# Fitting a helical minibinder to lichenan-specific enzyme IIA

How do you grip a surface where greasy side chains, charged groups and exposed backbone sit side by side? Covering the greasy parts pays, but every polar group we cover loses water and needs a new partner. That is the problem posed by our target, the lichenan-specific phosphotransferase enzyme IIA component from Bacillota.

Here is the target: MDNRLEQVAMKIILKAGDARENIKAAINCLSKNDKLGYEKEMKEAKENIRQAHASQTQIIQEEATGAAISPTLLFIHAQDTLMTIMSEKNLVENMYMLYNSLEERINKLEGNSCE

And here is our starting minibinder, 88 residues long: HLSLREQEKERLEAELEVVEDEYREVADRLGRFQDEVEAAYAARGDDPSDEEEAADDAALDEFFQFPLEIRKLLDKIIELQAKIKALS

Here is the predicted structure of the unmutated complex.
């Protein structure tokens, strides 16, 4: 009740978790050569991350108005979790670049014509 | 005359105030950046251009830099608060 900012911190954790599920689904799409599914899942991951950043900014701004800065362990955890998911997103985007390079080489060897 | 314990507490409290002011300055900068990003995002149409999507992606990368700065300041604040509490 008197921990409204803890509820906002939980929203960060939940949105980061949703983004992680999107990232996992995106990798699964790539394993099936479903590039459209990959792109859709990554777009949803980025939207969840954007919402998590907005909640993080809200906490930081509200904390800054206080006479003393008093961060909770939950907020510190939420911030670290979001940074971890950002790193996972970036790594998967790098994997997608490599996937496209290798897919082109495989298509050439198999005689496939890309549509 | 302040005791050595009271002198150290006052020194730590002064240092804490400086770090808290730095936190408030970063928070203000982050808030302005967040407002700019949200305004740009809200201005997107249903079919954003490649340049608009690249700008949204770049904004996410820039958001990544703020947590690093904020975390350093929060770690210092927590450290100073614990030292002050131990002297109280």
């Amino acid at each position: 009740m008197d921990n409204r900012l803890e509820q906002v911190a939980m929203k960060i954790i939940l949105k980061a978790g949703d983004a992680r599920e999107n990232i996992k689904a995106a990798i699964n799409c790539l394993s099936k050569n479903d590039k459209l599914g990959y792109e859709k899942e990554m777009k949803e991951a980025k939207e969840n991350i954007r919402q998590a950043h907005a909640s993080q900014t809200q906490i930081i701004q509200e904390e800054a108005t206080g006479a003393a800065i008093s961060p909770t362990l939950l907020f510190i955890h939420a911030q670290d979790t979001l940074m971890t998911i950002m790193s996972e997103k970036n790594l998967v985007e790098n994997m997608y670049m490599l996937y496209n390079s290798l897919e082109e080489r495989i298509n050439k060897l198999e005689g496939n014509s890309c549509e | 005359h302040l005791s050595l314990r009271e002198q150290e507490k006052e020194r730590l409290e002064a240092e804490l105030e400086v770090v808290e002011d730095e936190y408030r300055e970063v928070a203000d900068r982050l808030g302005r950046f967040q407002d700019e990003v949200e305004a740009a995002y809200a201005a997107r149409g249903d079919d954003p251009s490649d340049e608009e999507e690249a700008a949204d992606d770049a904004a996410l990368d820039e958001f990544f830099q703020f947590p690093l700065e904020i975390r350093k300041l929060l770690d210092k604040i927590i450290e100073l608060q614990a030292k002050i509490k131990a002297l109280s």

Every structure and effect you will meet is computed, and none has been confirmed by experiment. Each step makes replacements in the binder and compares the result with the baseline, the best design so far.

## L68F

Adding L68F to the binder should leave predicted binding about the same. Leu68, on our second helix, rests against target Met83, and so does phenylalanine. New contacts appear nearby, including binder Phe64 with target Ser87, but bring no evident benefit. We keep leucine.

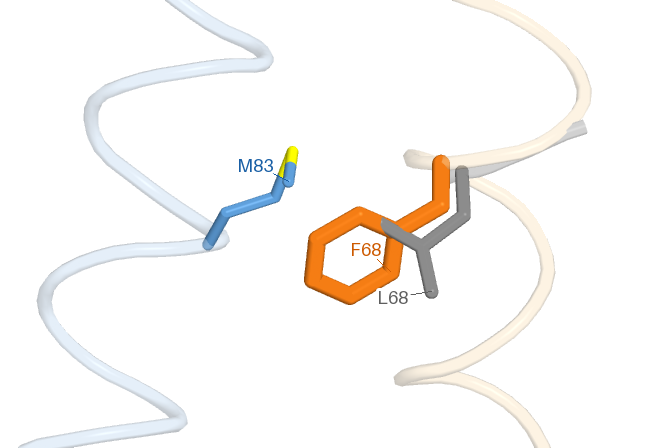
L68F beside target Met83, with the old side chain gray, the new one orange and target residues blue. Each close-up shows one of several predicted models, with close polar atoms joined by dashes; a bond that most other predictions lack is treated as absent in the text.

## R71L

Think of R71L as a predicted downgrade to binding. Our Arg71, on the second helix, forms a salt bridge with target Asp80. Leucine lies against target Gln79 and Met83 instead, which probably cannot compensate for leaving the carboxylate without its partner. Arginine stays.

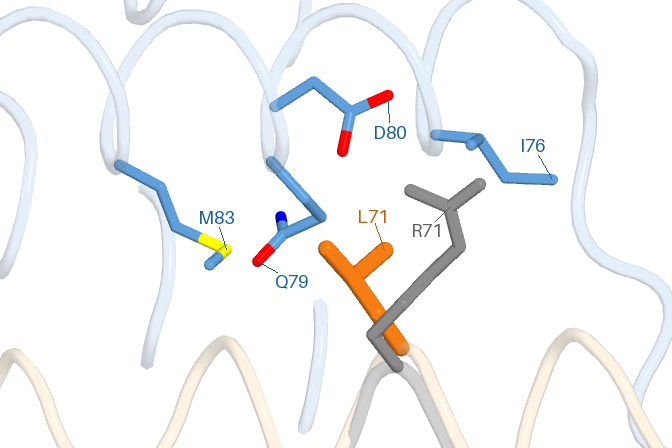
R71L among target Ile76, Gln79, Asp80 and Met83.

## D61H and I70L

Under D61H and I70L, modelled affinity goes down. On our second helix, histidine gives up Asp61's faint contact with target Lys89 and Asn90, while position 70 still meets target Ile60. Binder Glu38 gains a salt bridge to target Arg50, but binder Asp57 approaches the like-charged target Glu93. Either replacement could be responsible, and we keep neither.

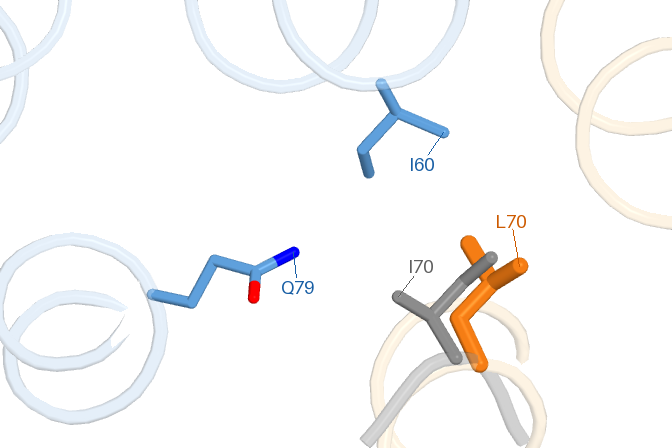
I70L with target Ile60 and Gln79.

## R24Q and R71Q

Our note on R24Q with R71Q reads: expected to bind the target worse. Arg24, on our first helix, hydrogen-bonds to the backbone of target Ala64, Gly66 and Ala67, where a helix gives way to a loop. The shorter glutamine only leans on Ala64. Our Gln71 also loses the bridge to target Asp80. Both losses plausibly matter, and the arginines remain.

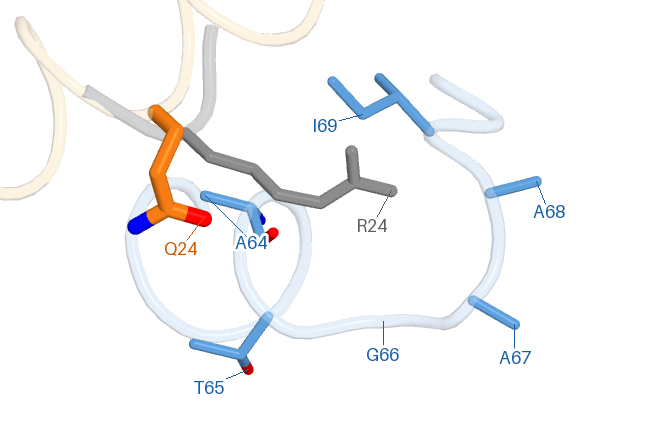
R24Q beside the target stretch from Ala64 to Ile69.

## E20L and D61N

From what the model says, E20L with D61N likely diminishes binding. Our first-helix Glu20 hydrogen-bonds to the backbone of target Ile69; leucine touches that residue but cannot make the bond. Our Tyr23 also loses contact with target Ile60 and Glu63. These losses may outweigh gains such as binder Asn61's hydrogen bond to target Lys89. The baseline stands.

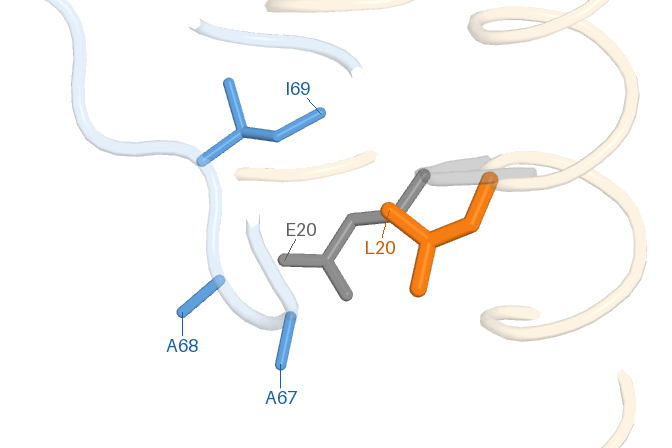
E20L near target Ala67, Ala68 and Ile69.

## Q34L and I78Y

Adding Q34L and I78Y should make binding far weaker, by this prediction. In the baseline, our first-helix Gln34 sits against target Ala54 and hydrogen-bonds to target Thr57, while our second-helix Ile78 meets target Pro71. The variant cannot be placed reliably, so a lost hydrogen bond or a crowding ring is only a guess. We discard both replacements.

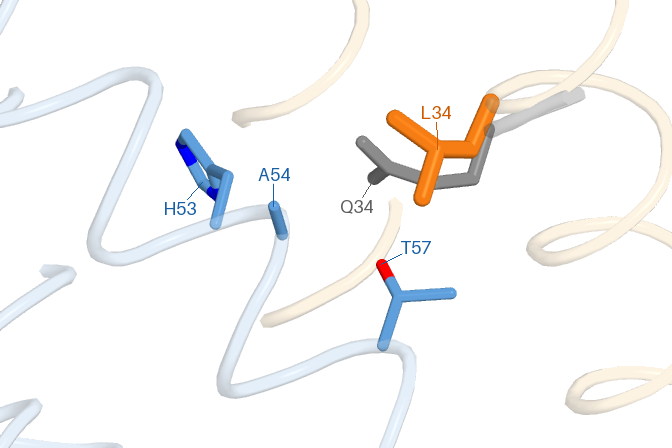
Q34L with target His53, Ala54 and Thr57.

## P67F

Think of P67F as a predicted upgrade to binding. Pro67, within our second helix, touches target Gln79 and Met83. Phenylalanine keeps Met83 and reaches across to target His53, Gln56 and Ile60. The ring probably fills space that proline leaves open, and restoring a backbone amide hydrogen may also steady the helix. This becomes the baseline.

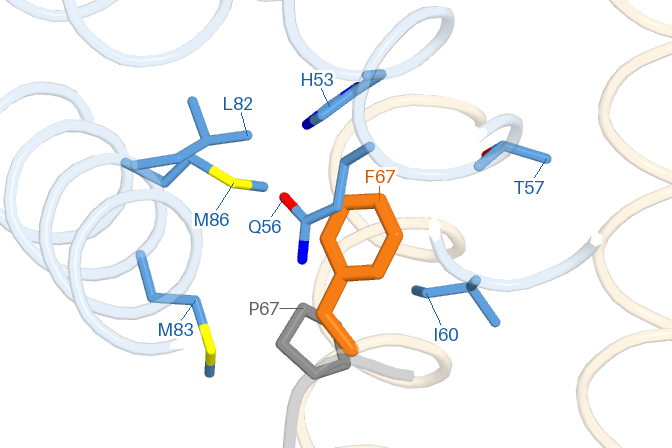
P67F amid target residues including His53, Gln56, Ile60 and Met83.

## L60M and L74Q

Under L60M and L74Q, computed affinity goes up. Both lie on our second helix. Flexible methionine keeps target Lys46 and Lys89 and trades His53 for the nonpolar Ile49 and Met86. Glutamine keeps target Pro71, adds Ile76 and hydrogen-bonds to Gln79. Better nonpolar fit and a new polar partner could each help, but we cannot divide the credit. Both join P67F in the baseline.

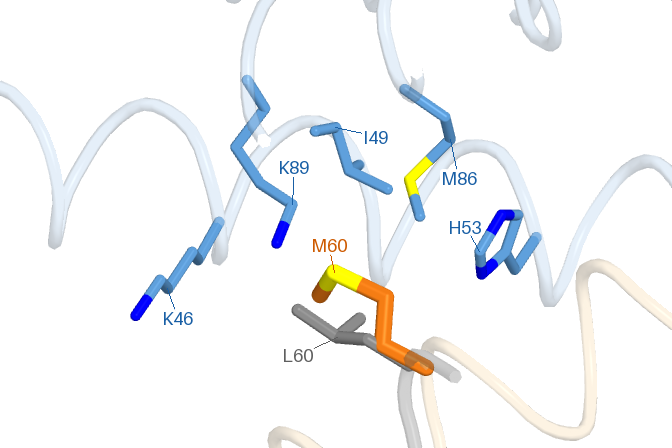
L60M among target Lys46, Ile49, His53, Met86 and Lys89.

## L68K

The note for L68K reads: predicted to bind no differently. Like leucine, lysine lies against target Met83, presumably using its hydrocarbon stem while its charge stays in water. Our Arg71 loses contact with that methionine at no apparent cost. The baseline keeps leucine.

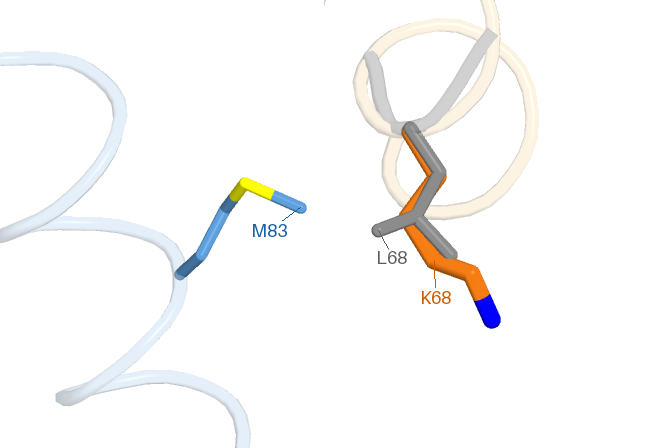
L68K beside target Met83.

## F64D

From what the model says, F64D likely has little effect on binding. Our second-helix Phe64 covers target Met83 and Met86, whereas aspartate retains only Met86. You might expect a penalty for putting charge on a greasy patch, and the contacts do not explain its absence. Phenylalanine stays.

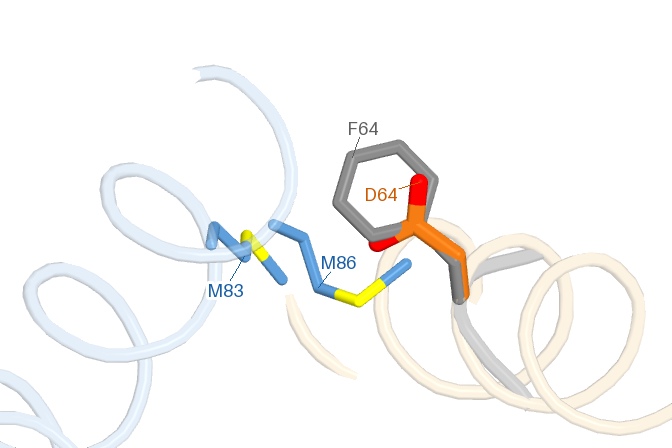
F64D with target Met83 and Met86.

## E6D and L68K

Adding E6D and L68K should make no real difference to modelled binding. Position 6, early in our first helix, has no lasting target contact with either acid, and our Lys68 again takes leucine's place against target Met83. Neither is carried forward.

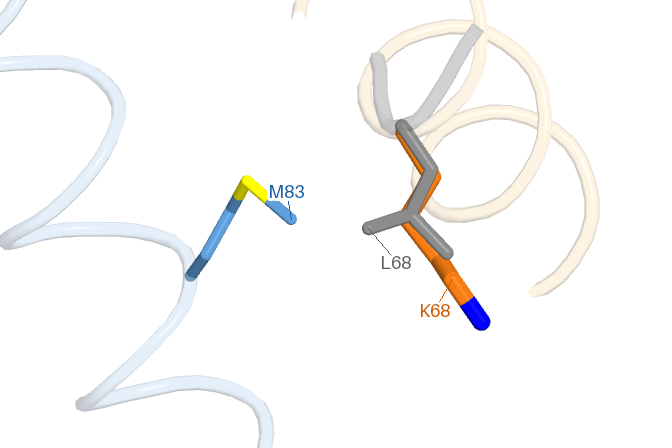
L68K, here paired with E6D, near target Met83.

## D35A

Think of D35A as neutral for predicted binding. Neither aspartate nor alanine at this first-helix position engages the target steadily, so the charge apparently contributes little to the interface. The baseline is unchanged.

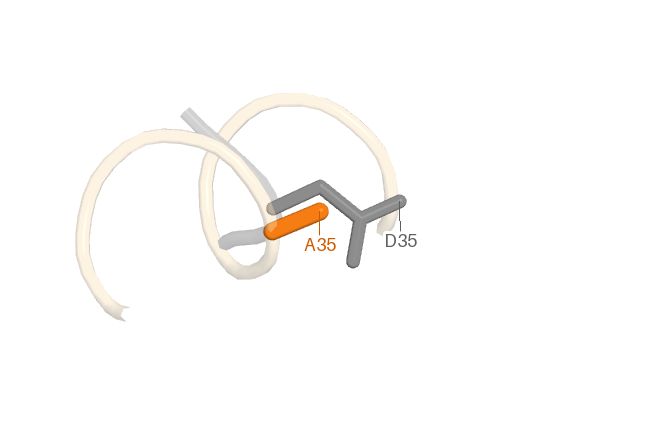
D35A, with no target residue close enough to draw.

## R44Q and L68K

Under R44Q and L68K, expected affinity holds steady. Position 44 lies in a binder loop, without a regular target partner before or after. Lysine preserves the contact with target Met83, so the interface changes little. We adopt neither.

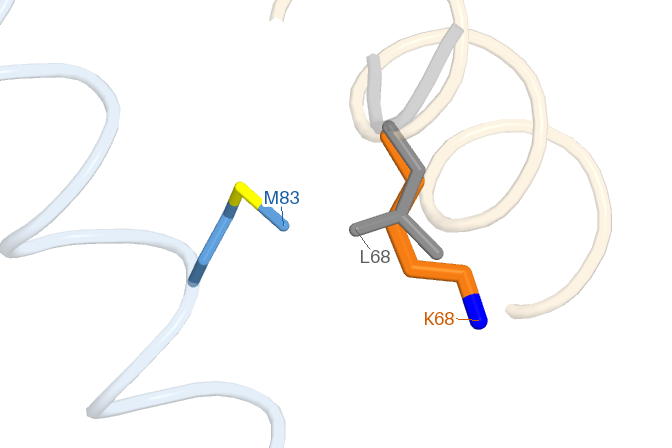
L68K, here paired with R44Q, near target Met83.

## R32K and L68K

We can mark R32K with L68K as predicted to bind much as before. Our first-helix position 32 stays positive and unengaged. This time our Lys68 only grazes target Met83, which suggests that close contact there is dispensable. The baseline stands.

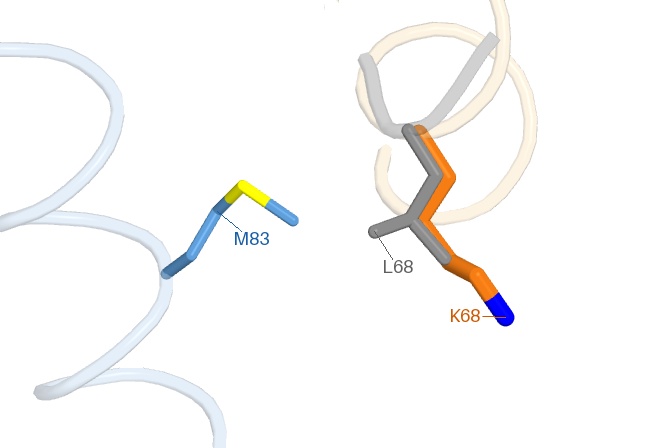
L68K, here paired with R32K, near target Met83.

## E79D

According to the model, E79D likely leaves binding where it is. This shortens an acid on our second helix, and neither version holds on to the target, so there is probably little to lose. We retain glutamate.

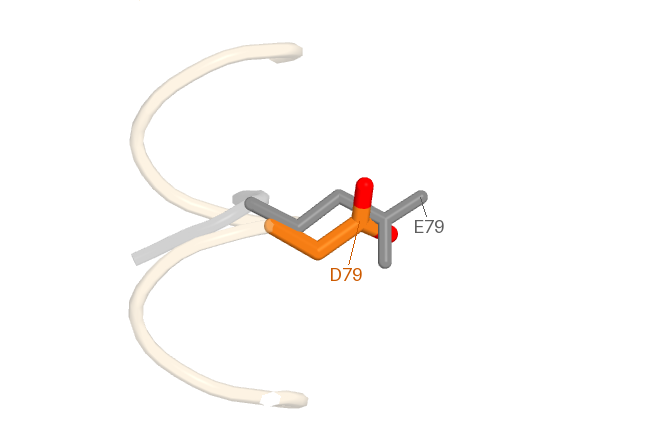
E79D, with no target residue within drawing distance.

## Q81M

Adding Q81M should leave computed binding about level. Gln81, late in our second helix, hydrogen-bonds to the backbone of target Ile69, while methionine merely brushes target Ile69 and Ser70. That bond seems worth little, perhaps because water readily takes over. Glutamine stays.

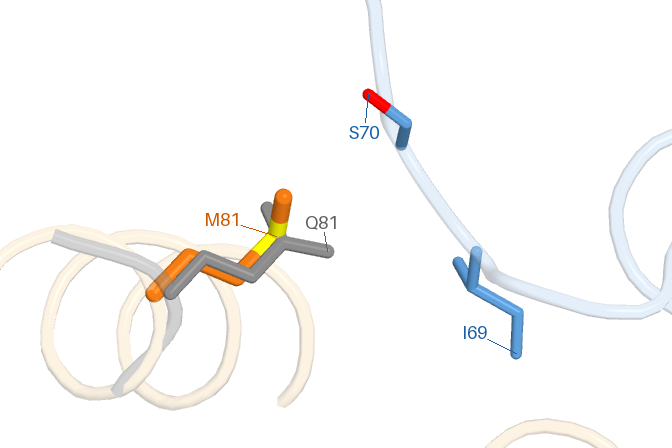
Q81M beside target Ile69 and Ser70.

## E62K and L68K

Think of E62K with L68K as a neutral pair for modelled binding. The charge reversal falls at a second-helix position with no stable target contact either way, and our Lys68 still rests on target Met83. Neither enters the baseline.

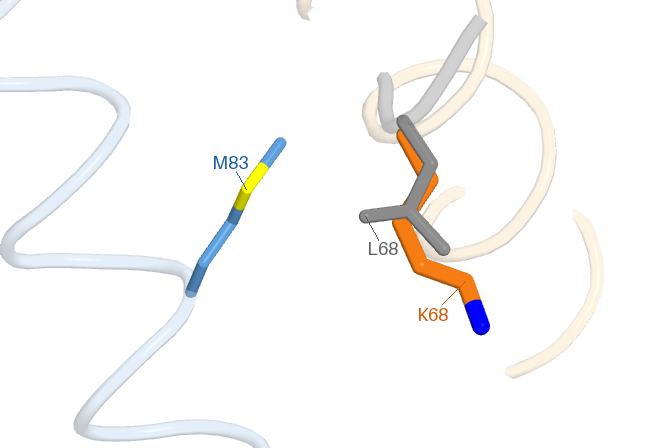
L68K, here paired with E62K, near target Met83.

## Y23F and R71Y

Under Y23F and R71Y, predicted affinity falls. Our first-helix Tyr23 nestles against target Ile60, Ala64 and Ile69 and hydrogen-bonds to Glu63. Phenylalanine loses that bond and the Ile60 contact, although our Gln74 now bonds to target Glu63. Meanwhile our Tyr71 only skims target Ile76 and Asp80. The missing salt bridge fits the earlier steps at position 71, but either replacement may contribute. We keep neither.

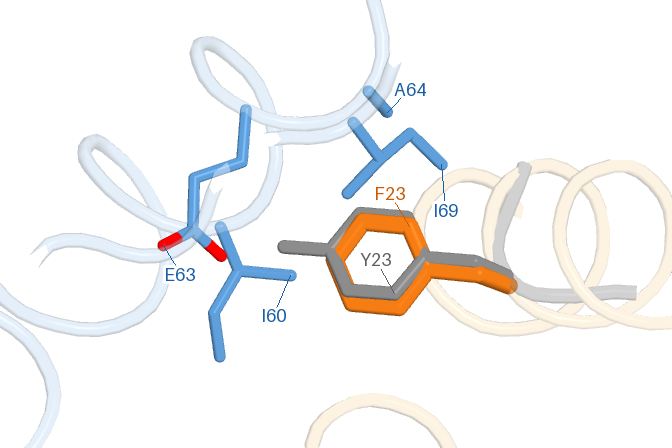
Y23F among target Ile60, Glu63, Ala64 and Ile69.

## Y23S

Our note on Y23S reads: expected to bind the target worse. Serine has a hydroxyl too, but it makes no bond to target Glu63 and scarcely reaches target Ile69. Tyrosine's ring probably matters both for covering nonpolar surface and for positioning its hydroxyl. Tyrosine remains.

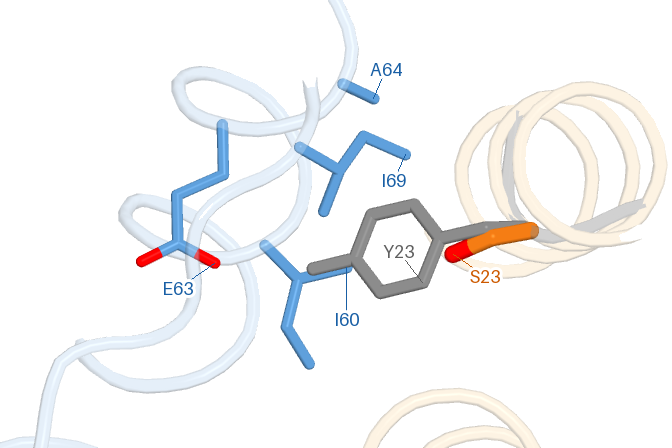
Y23S among target Ile60, Glu63, Ala64 and Ile69.

## L60M, P67F and L74Q together

The best design carries these three replacements and is predicted to bind far better than the start, with a confidently modelled interface.

Here is its sequence: HLSLREQEKERLEAELEVVEDEYREVADRLGRFQDEVEAAYAARGDDPSDEEEAADDAAMDEFFQFFLEIRKLQDKIIELQAKIKALS

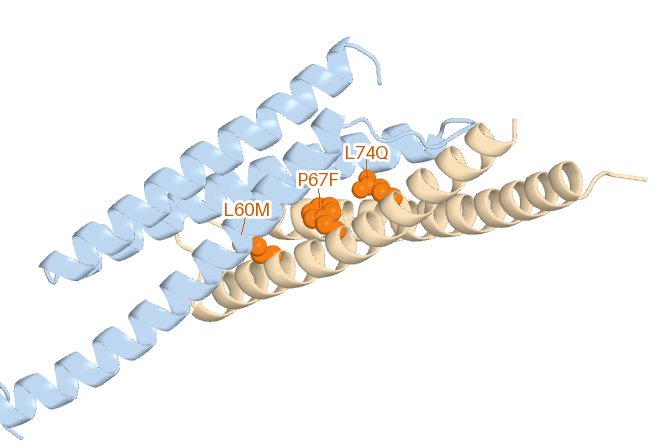
The whole complex, with the target pale blue, the binder pale orange, and L60M, P67F and L74Q as orange spheres.

So what does this target want? On the binder's second helix, the predictions favor an aromatic ring at 67, reaching target His53, Gln56 and Ile60, and arginine at 71, paired with target Asp80. They also favor, as a pair, flexible methionine at 60 against target Ile49 and Met86, and polar glutamine at 74 bonding to target Gln79.

On the first helix, they favor tyrosine at 23, spanning target Ile60, Glu63 and Ile69. Binder Glu20 and Arg24, which bond to backbone around the target's loop, also look worth keeping, as do binder Gln34 and second-helix Ile78, though that evidence comes only from paired replacements.

Binder positions 64, 68 and 81 tolerate the replacements tried, and changes away from the interface bring no predicted gain. What the predictions discourage is shrinking the ring at 23, removing the charge at 71 and, more tentatively, stripping the first helix of its hydrogen bonds to the target.